The target, an ATPase from Pseudomonadota (possibly one domain of it): MGATHDDRQILIETAIAAPVETVWRALREREQLRNWFGWDAETLADEIDFIFFEHAQADEAAHLLQFGEWEGVSDAIALSDDGAETTVIVARRGPDVDWSGAYQDVPEGWVTFIQQLRLLLDRHPGAERRTLYLSGAAKAGGAQPREALGLVQLAAKPDGAEYSIGLPTGETISGLVWHRTHFQLGLNVTEWGDGLLVVSDMGVADTRPNGGGSALLTTFGLDDAAFDELAARWRAWWDTNYTPFG

The starting binder, a 67-residue miniprotein: MEFPSFLHAIFKSYKQARAKKKDDVDDDDPIEDELFEEADEARENGDYEKFVELAKKLFSYKNKKKK

Backbone model:
């Protein structure tokens, strides 16, 4: 209602089953951020420090985290107190979001990361994750990841619906449909310690002439052998179907 | 995302936007230009840690300049 004087655009709006102060701490504490933002990487801590602290301003009273300008846009996370739930909004101000129907890295990234936050706080408050991120260009004659993984059959299932599916990686996974956009599908995975699989189709571009995409796996509570075995299966399958972006 | 990090994705968008503005000769900033070229070189060389350091400097410089 109060955005009539800006060109603000909502990238994601979702409810998290936690009080507003609980969600706010997850945006402001480094030890929590590493368990929902992005994925495990050597530089993740440096990126969190920069993005959420050095290059951001927090308004504690308004529960507003305003990120610094990036390429002429400025994103913000705003929380709305709905009692036992919190509404999380990521909004962008600046040049119009490209509505051509093409995949965009940063908007889709915010969707993925906020849905990882929702999983963390709804299911795993205080827990530490382990993740695997795979991305690449489809090989000639190949399919984008949702099709290649056989996930198109889940397209008719609503968010929150139960699913069970055998994957070409050699495992059967089950859980709830977690979220979706035009480009990505999120699946809660009970077999990964009540984790999350987010699969994104990126379409055709200069760097991926046959299309491409990504898979981001989030796990909780697996021991080292179980995680390493899961990662090895997914990497082996992924490398057969995709090549690194160059 | 195509890239190994969120900051990398943001830099790609900046590089594309910068290429469009390069036809505007009145928008010269040699400090920004040097930071961009160093960050882009680190990215092209696969020196990811150096890239992150330089991209942070570039975006911090641009944000302070706007204030």
């Amino acid at each position: 209602m109060g955005a009539t004087h800006d060109d603000r655009q909502i990238l994601i709006e979702t409810a998290i089953a936690a009080p507003v102060e609980t969600v706010w701490r997850a945006l402001r504490e480094r030890e929590q951020l590493r368990n929902w933002f992005g994925w495990d990487a050597e530089t993740l801590a440096d990126e969190i420090d920069f993005i959420f602290f050095e290059h951001a301003q927090a308004d504690e009273a308004a529960h507003l985290l305003q990120f610094g300008e990036w390429e002429g846009v400025s994103d913000a996370i705003a929380l709305s107190d709905d009692g036992a739930e919190t509404t999380v909004i990521v909004a962008r101000r600046g040049p119009d979001v490209d509505w051509s129907g093409a995949y965009q890295d940063v908007p889709e990234g915010w969707v993925t990361f906020i849905q990882q936050l929702r999983l963390l706080l709804d299911r795993h408050p205080g827990a530490e994750r382990r993740t695997l991120y795979l991305s690449g260009a489809a090989k000639a004659g190949g399919a984008q990841p949702r099709e290649a993984l056989g996930l198109v059959q889940l397209a008719a299932k609503p968010d929150g619906a139960e699913y069970s599916i055998g994957l070409p990686t050699g495992e059967t996974i089950s859980g709830l449909v977690w979220h979706r956009t035009h480009f990505q599908l999120g699946l809660n995975v009970t077999e990964w310690g009540d984790g999350l699989l987010v699969v994104s189709d990126m379409g055709v571009a200069d760097t991926r002439p046959n299309g491409g995409g990504s898979a981001l796996l989030t796990t909780f509570g697996l021991d080292d052998a179980a995680f390493d075995e899961l990662a090895a299966r997914w990497r082996a399958w992924w490398d057969t179907n995709y090549t690194p972006f160059g | 995302m195509e890239f190994p990090s969120f900051l990398h994705a943001i830099f790609k968008s900046y590089k594309q936007a910068r290429a469009k503005k390069k036809d505007d000769v009145d928008d010269d900033d040699p400090i920004e230009d040097e930071l961009f070229e160093e960050a882009d070189e680190a990215r092209e060389n696969g020196d990811y840690e150096k890239f992150v350091e330089l991209a942070k400097k570039l975006f911090s410089y641009k944000n302070k300049k706007k204030k």

The target's site mixes nonpolar residues (Trp39, Phe50, Ile51, Trp70, Val106, Phe113) with acidic ones (Glu47, Glu69, Glu71, Asp105). The binder meets it with an N-terminal loop and its first and third helices. All structures and binding effects here are computed, not measured. Substituted residues are always the binder's, and those they touch are the target's. Each mutant is built on and compared with the running best, initially the starting binder.

What consequence does proline in place of Ser5, a loop residue hydrogen-bonded to Glu47, have for binding?

Prediction: Binding becomes much stronger, and this mutant becomes the running best. Proline rests against Gly38, Trp39 and Ala41, while the binder's Phe3 and Phe6 gain backbone hydrogen bonds to Trp39 and Glu47, respectively. The rigid ring probably holds the loop in a shape that fits.

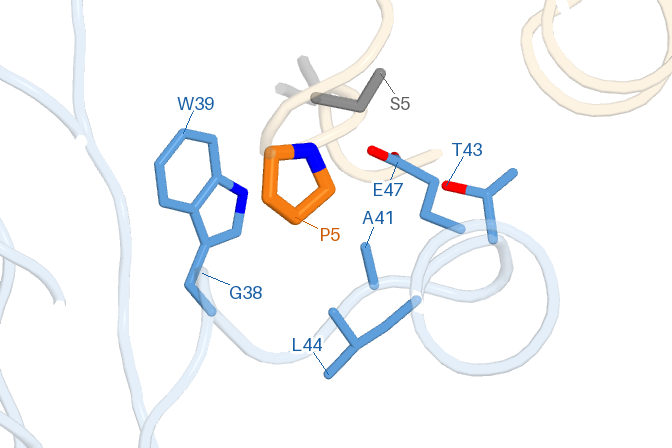
Proline in place of Ser5 near Gly38, Trp39 and Ala41, with the old side chain gray, the new orange and target residues blue. The close-ups each come from a single predicted structure, whose polar contacts are dashed; some don't hold up in repeat predictions, and the text doesn't count them.

Phe6 nestles among Phe37, Ile51, Val106, Trp110 and Phe113, Ile10 touches Trp70, and Lys66 pairs with Glu69. Which direction does affinity move with methionine in place of Phe6 and Ile10, and alanine in place of Lys66?

Prediction: It stays about put. Both methionines keep the old contacts, suggesting that flexible nonpolar chains can serve here. The Glu69 salt bridge disappears without evident cost.

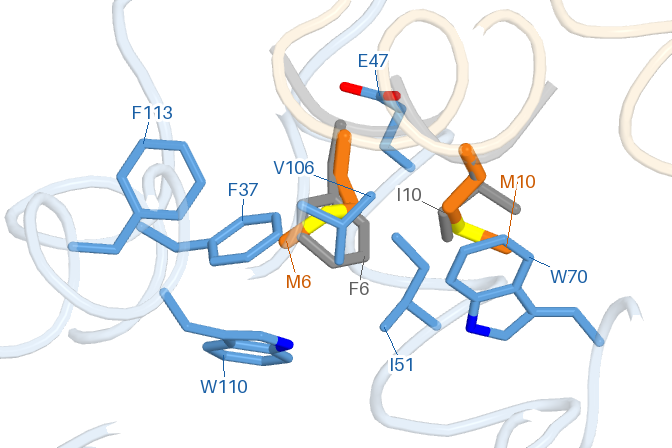
Methionines at 6 and 10 near Phe37, Trp70 and Trp110.

Say we engineer tryptophan in place of Ala17 and Lys21, and arginine in place of Lys66. Ala17 grazes Glu71, and the lysines form salt bridges with Glu71 and Glu69, respectively. Gain, loss, or no real change?

Prediction: A large loss. The binder finds no reliable placement, so contacts cannot explain it. Two bulky rings may suit this acidic edge poorly.

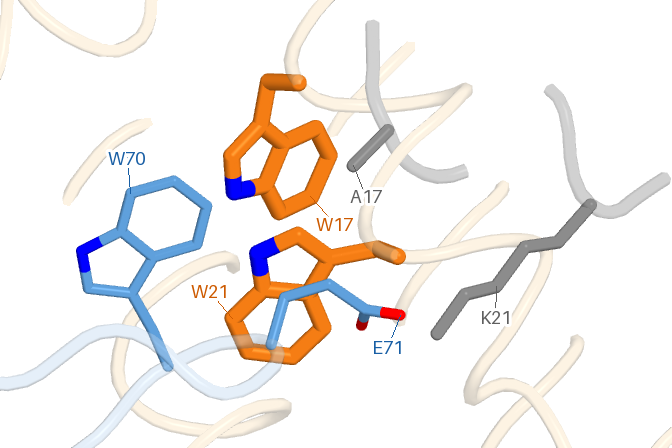
Tryptophans at 17 and 21, overlaid on the running best's pose near Trp70 and Glu71.

Pro4 skims Trp39, Thr43 and Glu47, Pro5 lies on Gly38, Trp39 and Ala41, and Lys62 pairs with Glu71. What follows from histidine in place of Pro4, serine in place of Pro5 and arginine in place of Lys62?

Prediction: Binding becomes much weaker. Ser5 regains its bond to Glu47, but His4 only brushes Trp39 and Arg62 has no lasting partner. The binder's Glu2 and Phe3 also lose contacts, so removing both prolines may unsettle the loop.

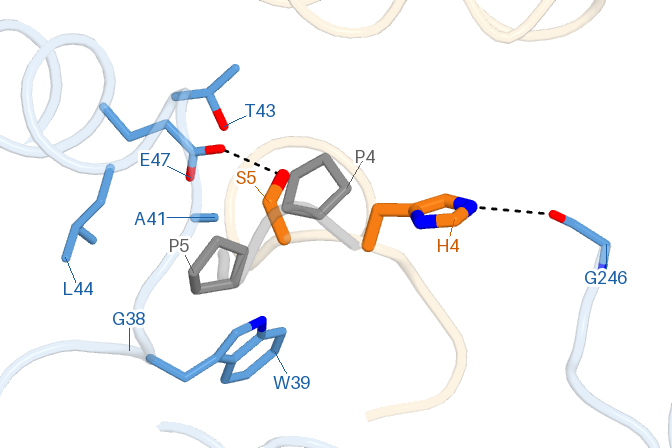
Histidine at 4 and serine at 5 near Trp39 and Glu47.

Which way does affinity move with methionine in place of Ile10, glutamate in place of Ser13 and isoleucine in place of Asn63? The old residues touch Trp70, Val106 (faintly) and His55, respectively.

Prediction: Upward, and all three carry forward. Met10 adds Ile51, and Ile63 stays on His55. Glu13 lies against Trp70 and Val106, hydrogen-bonds to the Val106 backbone and forms a salt bridge with Arg92. Its length and charge plausibly help, though no substitution is isolated.

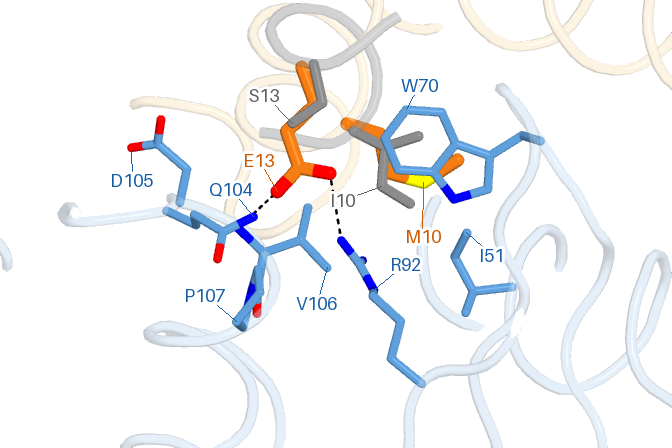
Methionine at 10 and glutamate at 13 near Ile51, Trp70, Arg92 and Val106.

Say we put glutamine in place of Glu2, which touches Ala41 and pairs with Arg235. Gain, loss, or no real change?

Prediction: A large loss. Glutamine keeps the Ala41 contact but not the salt bridge. The side chains are similar in size, so the missing charge is the likely cause.

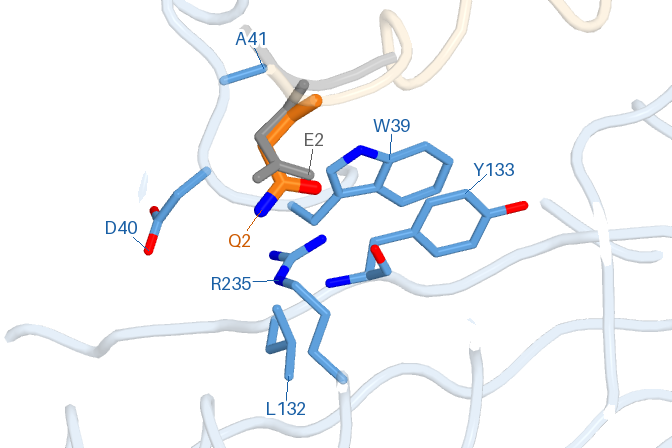
Glutamine in place of Glu2 near Ala41 and Arg235.

Ala9 touches Asp105 and Val106, Gln16 has no regular partner, and Lys66 pairs with Glu69. What do leucine in place of Ala9, lysine in place of Gln16 and alanine in place of Lys66 do to binding?

Prediction: It is essentially unchanged. Leu9 reaches Phe113 and Lys16 pairs with Asp105, but the Glu69 salt bridge goes and the binder's Met10 leaves Ile51. These effects may cancel.

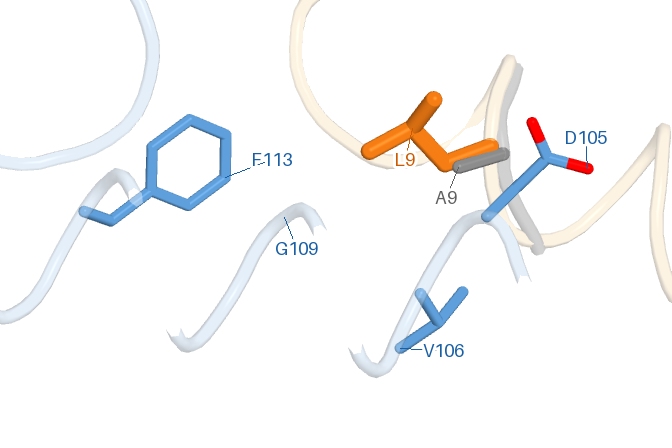
Leucine in place of Ala9 near Asp105, Val106 and Phe113.

Which direction does affinity move with phenylalanine in place of Val52, which rests on Thr43 from the third helix?

Prediction: Nowhere much. The ring adds Asp46 and Glu47, probably poor partners for a nonpolar group, while the binder's Phe3 loses its hold on Trp39 and Tyr133.

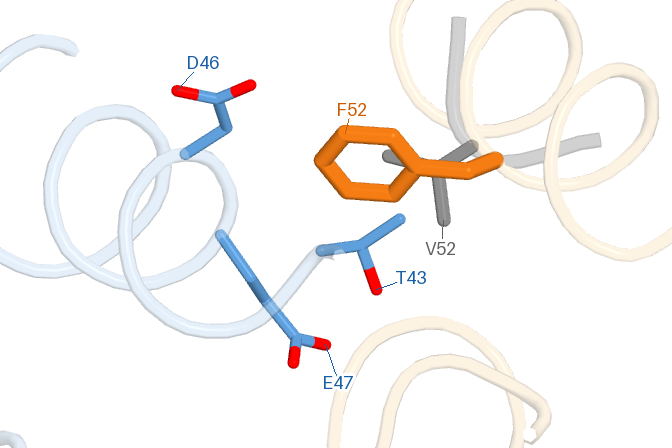
Phenylalanine in place of Val52 near Thr43, Asp46 and Glu47.

Say we engineer glutamine in place of Lys12, and phenylalanine in place of both Arg43 and Val52. Lys12 pairs with Asp105 but sits near the like-charged Arg208, Arg43 in the second helix has no steady target contact, and Val52 touches Thr43. Gain, loss, or neither?

Prediction: A large loss. Gln12 only grazes Asp105, neither ring settles on the target, and the binder's Leu7 loses packing against Glu47 and Phe50. The cause may be indirect, perhaps a shift in the binder's helices.

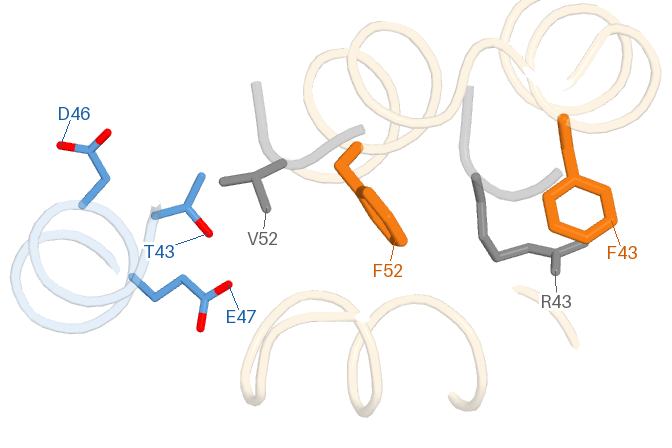
Phenylalanines at 43 and 52, with the target's Thr43, Asp46 and Glu47.

Lys12 pairs with Asp105, Glu13 pairs with Arg92, and Ile63 touches His55. How does binding respond to histidine in place of Lys12 and Ile63, with valine in place of Glu13?

Prediction: It becomes weaker. His63 keeps His55, but both salt bridges vanish, and His12 and Val13 turn toward the region around Trp99. The binder's Phe6 loses Phe113 and its Met10 loses Ile51, suggesting that the first helix slips from its seat.

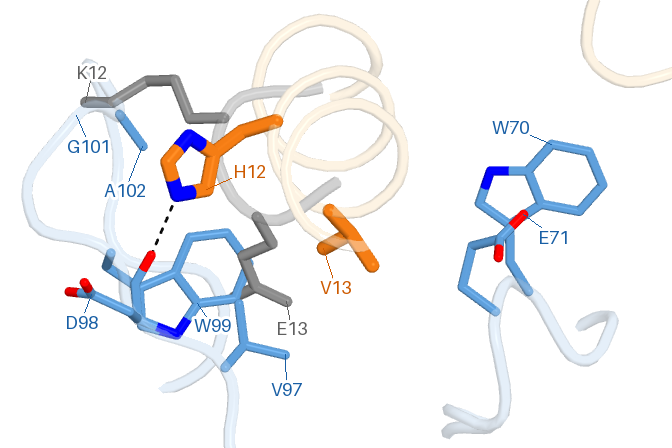
Histidine at 12 and valine at 13 near Val97, Asp98 and Trp99.

Where does affinity go with tyrosine in place of Pro4, which only lightly touches Trp39, Thr43 and Glu47?

Prediction: Sharply downward. Tyrosine merely brushes Trp39, while the binder's Glu2 loses Ala41 and Arg235 and its Phe3 loses Tyr133. As the histidine mutant also suggests, Pro4 probably matters by positioning its neighbors.

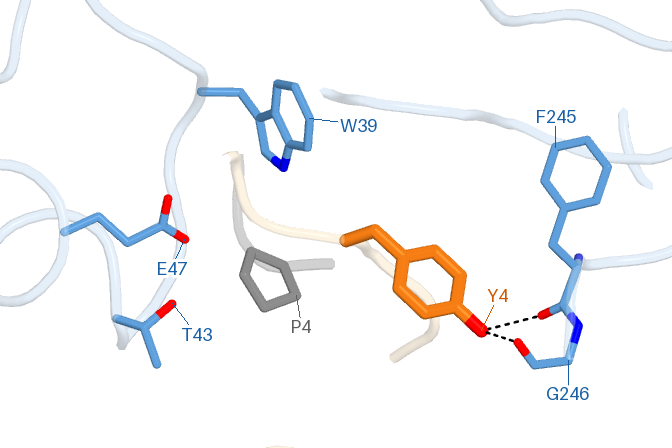
Tyrosine in place of Pro4 near Trp39, Thr43 and Glu47.

Say we put threonine in place of Glu2, isoleucine in place of Ala9 and glycine in place of Glu13. The glutamates pair with Arg235 and Arg92, respectively, and Ala9 touches Asp105 and Val106. Gain, loss, or no real change?

Prediction: A loss. Thr2 gains a backbone hydrogen bond to Glu42 and Ile9 keeps alanine's partners, but both salt bridges go and Gly13 has no lasting contact. Glycine may also loosen the helix.

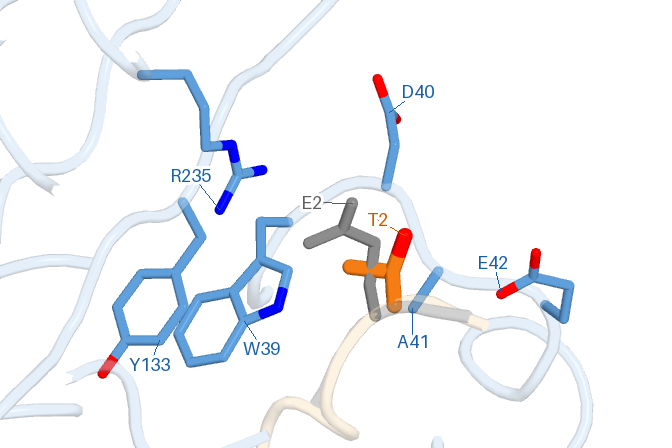
Threonine in place of Glu2 near Ala41, Glu42 and Arg235.

What consequence does glutamine in place of Lys12, between Asp105 and Arg208, have on its own?

Prediction: Practically none. Glutamine hardly reaches Asp105, and an attraction and a repulsion vanish together, perhaps offsetting each other. Since phenylalanine at 52 is also neutral alone, their earlier triple mutant's predicted loss points to replacing the binder's Arg43, or to the combination.

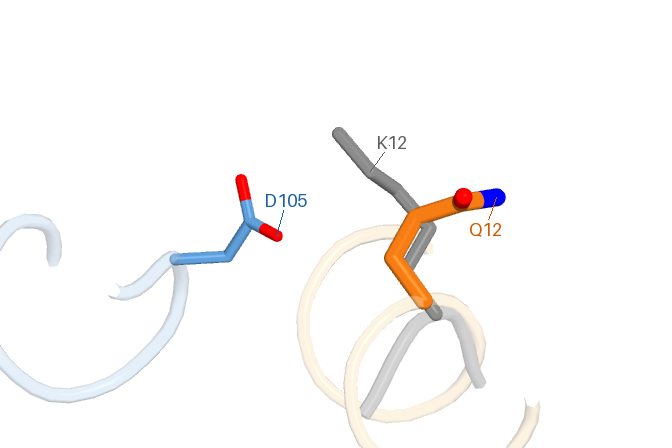
Glutamine in place of Lys12 near Asp105.

Which direction does affinity move with lysine in place of Ala17, which lies against Glu71?

Prediction: It stays put. Lysine keeps that contact and hydrogen-bonds to the Glu71 backbone. A flexible, charged chain seems to fit here without adding much.

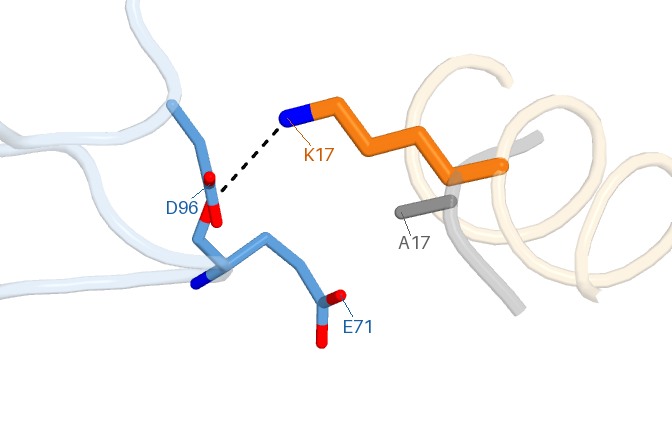
Lysine in place of Ala17 near Glu71 and Asp96.

Say we put asparagine in place of Met1, which grazes Glu42. Gain, loss, or no real change?

Prediction: No real change. Asparagine touches Glu42 just as faintly, so this terminal side chain probably contributes little.

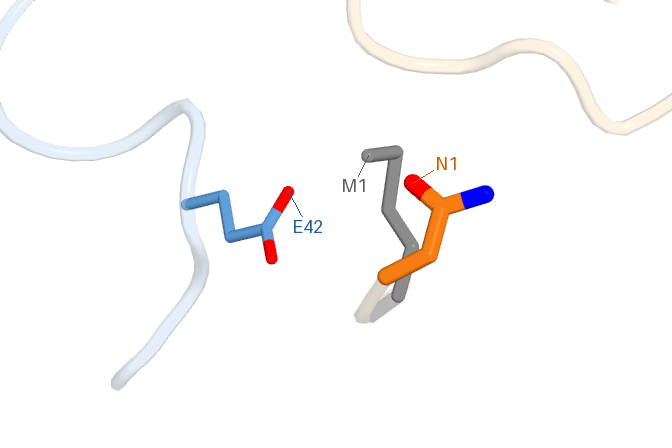
Asparagine in place of Met1 near Glu42.

Lys12 pairs with Asp105, Gln16 has no regular partner, and Lys62 pairs with Glu71. What happens to binding with glutamine in place of Lys12, lysine in place of Gln16 and leucine in place of Lys62?

Prediction: It becomes stronger, and all three carry forward. Gln12 grazes Asp105, Lys16 grazes Tyr103, and Leu62 skims Glu69, Trp70 and Glu71. The binder's Met1 and Ile63 now rest on Glu42 and Gly68, respectively. These modest contacts do not explain the gain, especially as both lysine salt bridges go. The binder's Glu2 also loses Arg235, so that particular pairing cannot be the whole of its value.

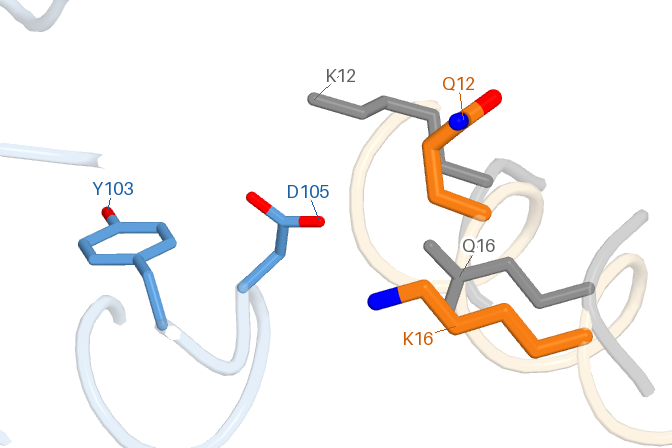
Glutamine at 12 and lysine at 16 near Tyr103 and Asp105.

Met1 touches Glu42, Glu13 engages Trp70, Arg92 and Val106, and Phe59 lies on Phe50 and Trp70. Which way does affinity move with leucine in place of Met1 and Phe59, and alanine in place of Glu13?

Prediction: Sharply downward. Leu59 keeps its partners, but Leu1 comes away, Ala13 trades glutamate's contacts for Trp99, and the binder's Phe6 loses Phe113. Every mutant replacing Glu13 fares worse, making it the leading suspect, though it is never changed alone.

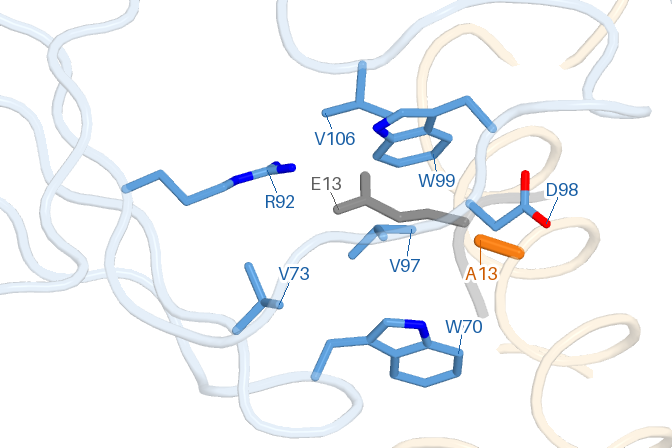
Alanine in place of Glu13 near Trp70, Arg92, Trp99 and Val106.

Say we engineer methionine in place of Phe6, leucine in place of Ala9 and phenylalanine in place of Val52. Phe6 fills the pocket around Trp110, Ala9 touches Asp105, and Val52 touches Thr43. Gain, loss, or neither?

Prediction: No real change. Met6 keeps the pocket contacts, Leu9 adds Val106 and Phe113, and Phe52 adds Asp46 and Glu47. The binder's Phe3, Pro5 and Met10 lose contacts, so extra bulk seems only to redistribute the packing.

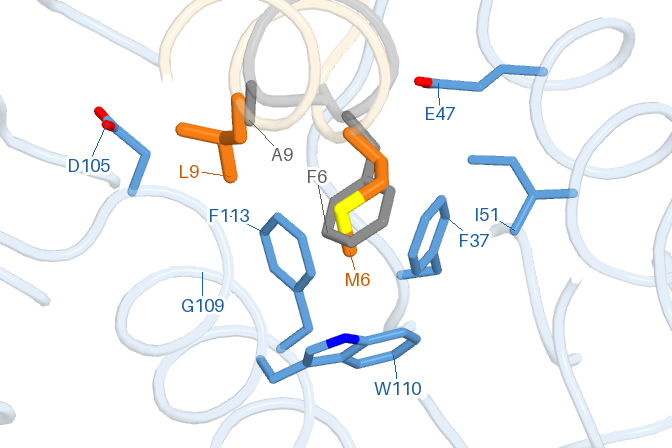
Methionine at 6 and leucine at 9 near Phe37, Trp110 and Phe113.

The best design carries Pro5, Met10, Gln12, Glu13, Lys16, Leu62 and Ile63. It has a confidently modelled interface and is predicted to bind far more strongly than the starting binder: MEFPPFLHAMFQEYKKARAKKKDDVDDDDPIEDELFEEADEARENGDYEKFVELAKKLFSYLIKKKK

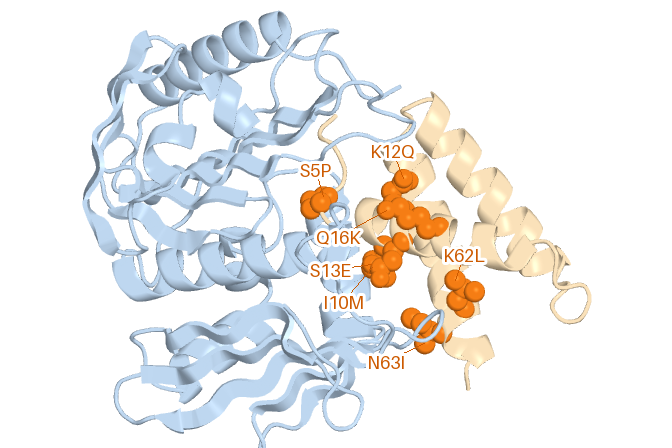
The final complex, with the target pale blue, the binder pale orange and side chains that differ from the start as orange spheres.

For this target, the predictions favor a stiff binder loop, with prolines at 4 and 5 beside the target's Trp39 and glutamate at 2. They favor phenylalanine or methionine at 6 in the pocket around Trp110, a nonpolar chain at 10 against Trp70, and glutamate at 13 reaching Arg92. In the third helix, Phe59 and Ile63 supply nonpolar packing against the target's Phe50 and His55, though neither is tested alone.

Lysine salt bridges from binder positions 12, 62 and 66 appear dispensable, and extra bulk at 9 or 52 brings no predicted benefit. The predictions argue against replacing either proline or neutralizing Glu2 and, less certainly because these substitutions come in groups, against shortening Glu13, placing tryptophans at 17 and 21, or putting phenylalanine in place of the binder's Arg43.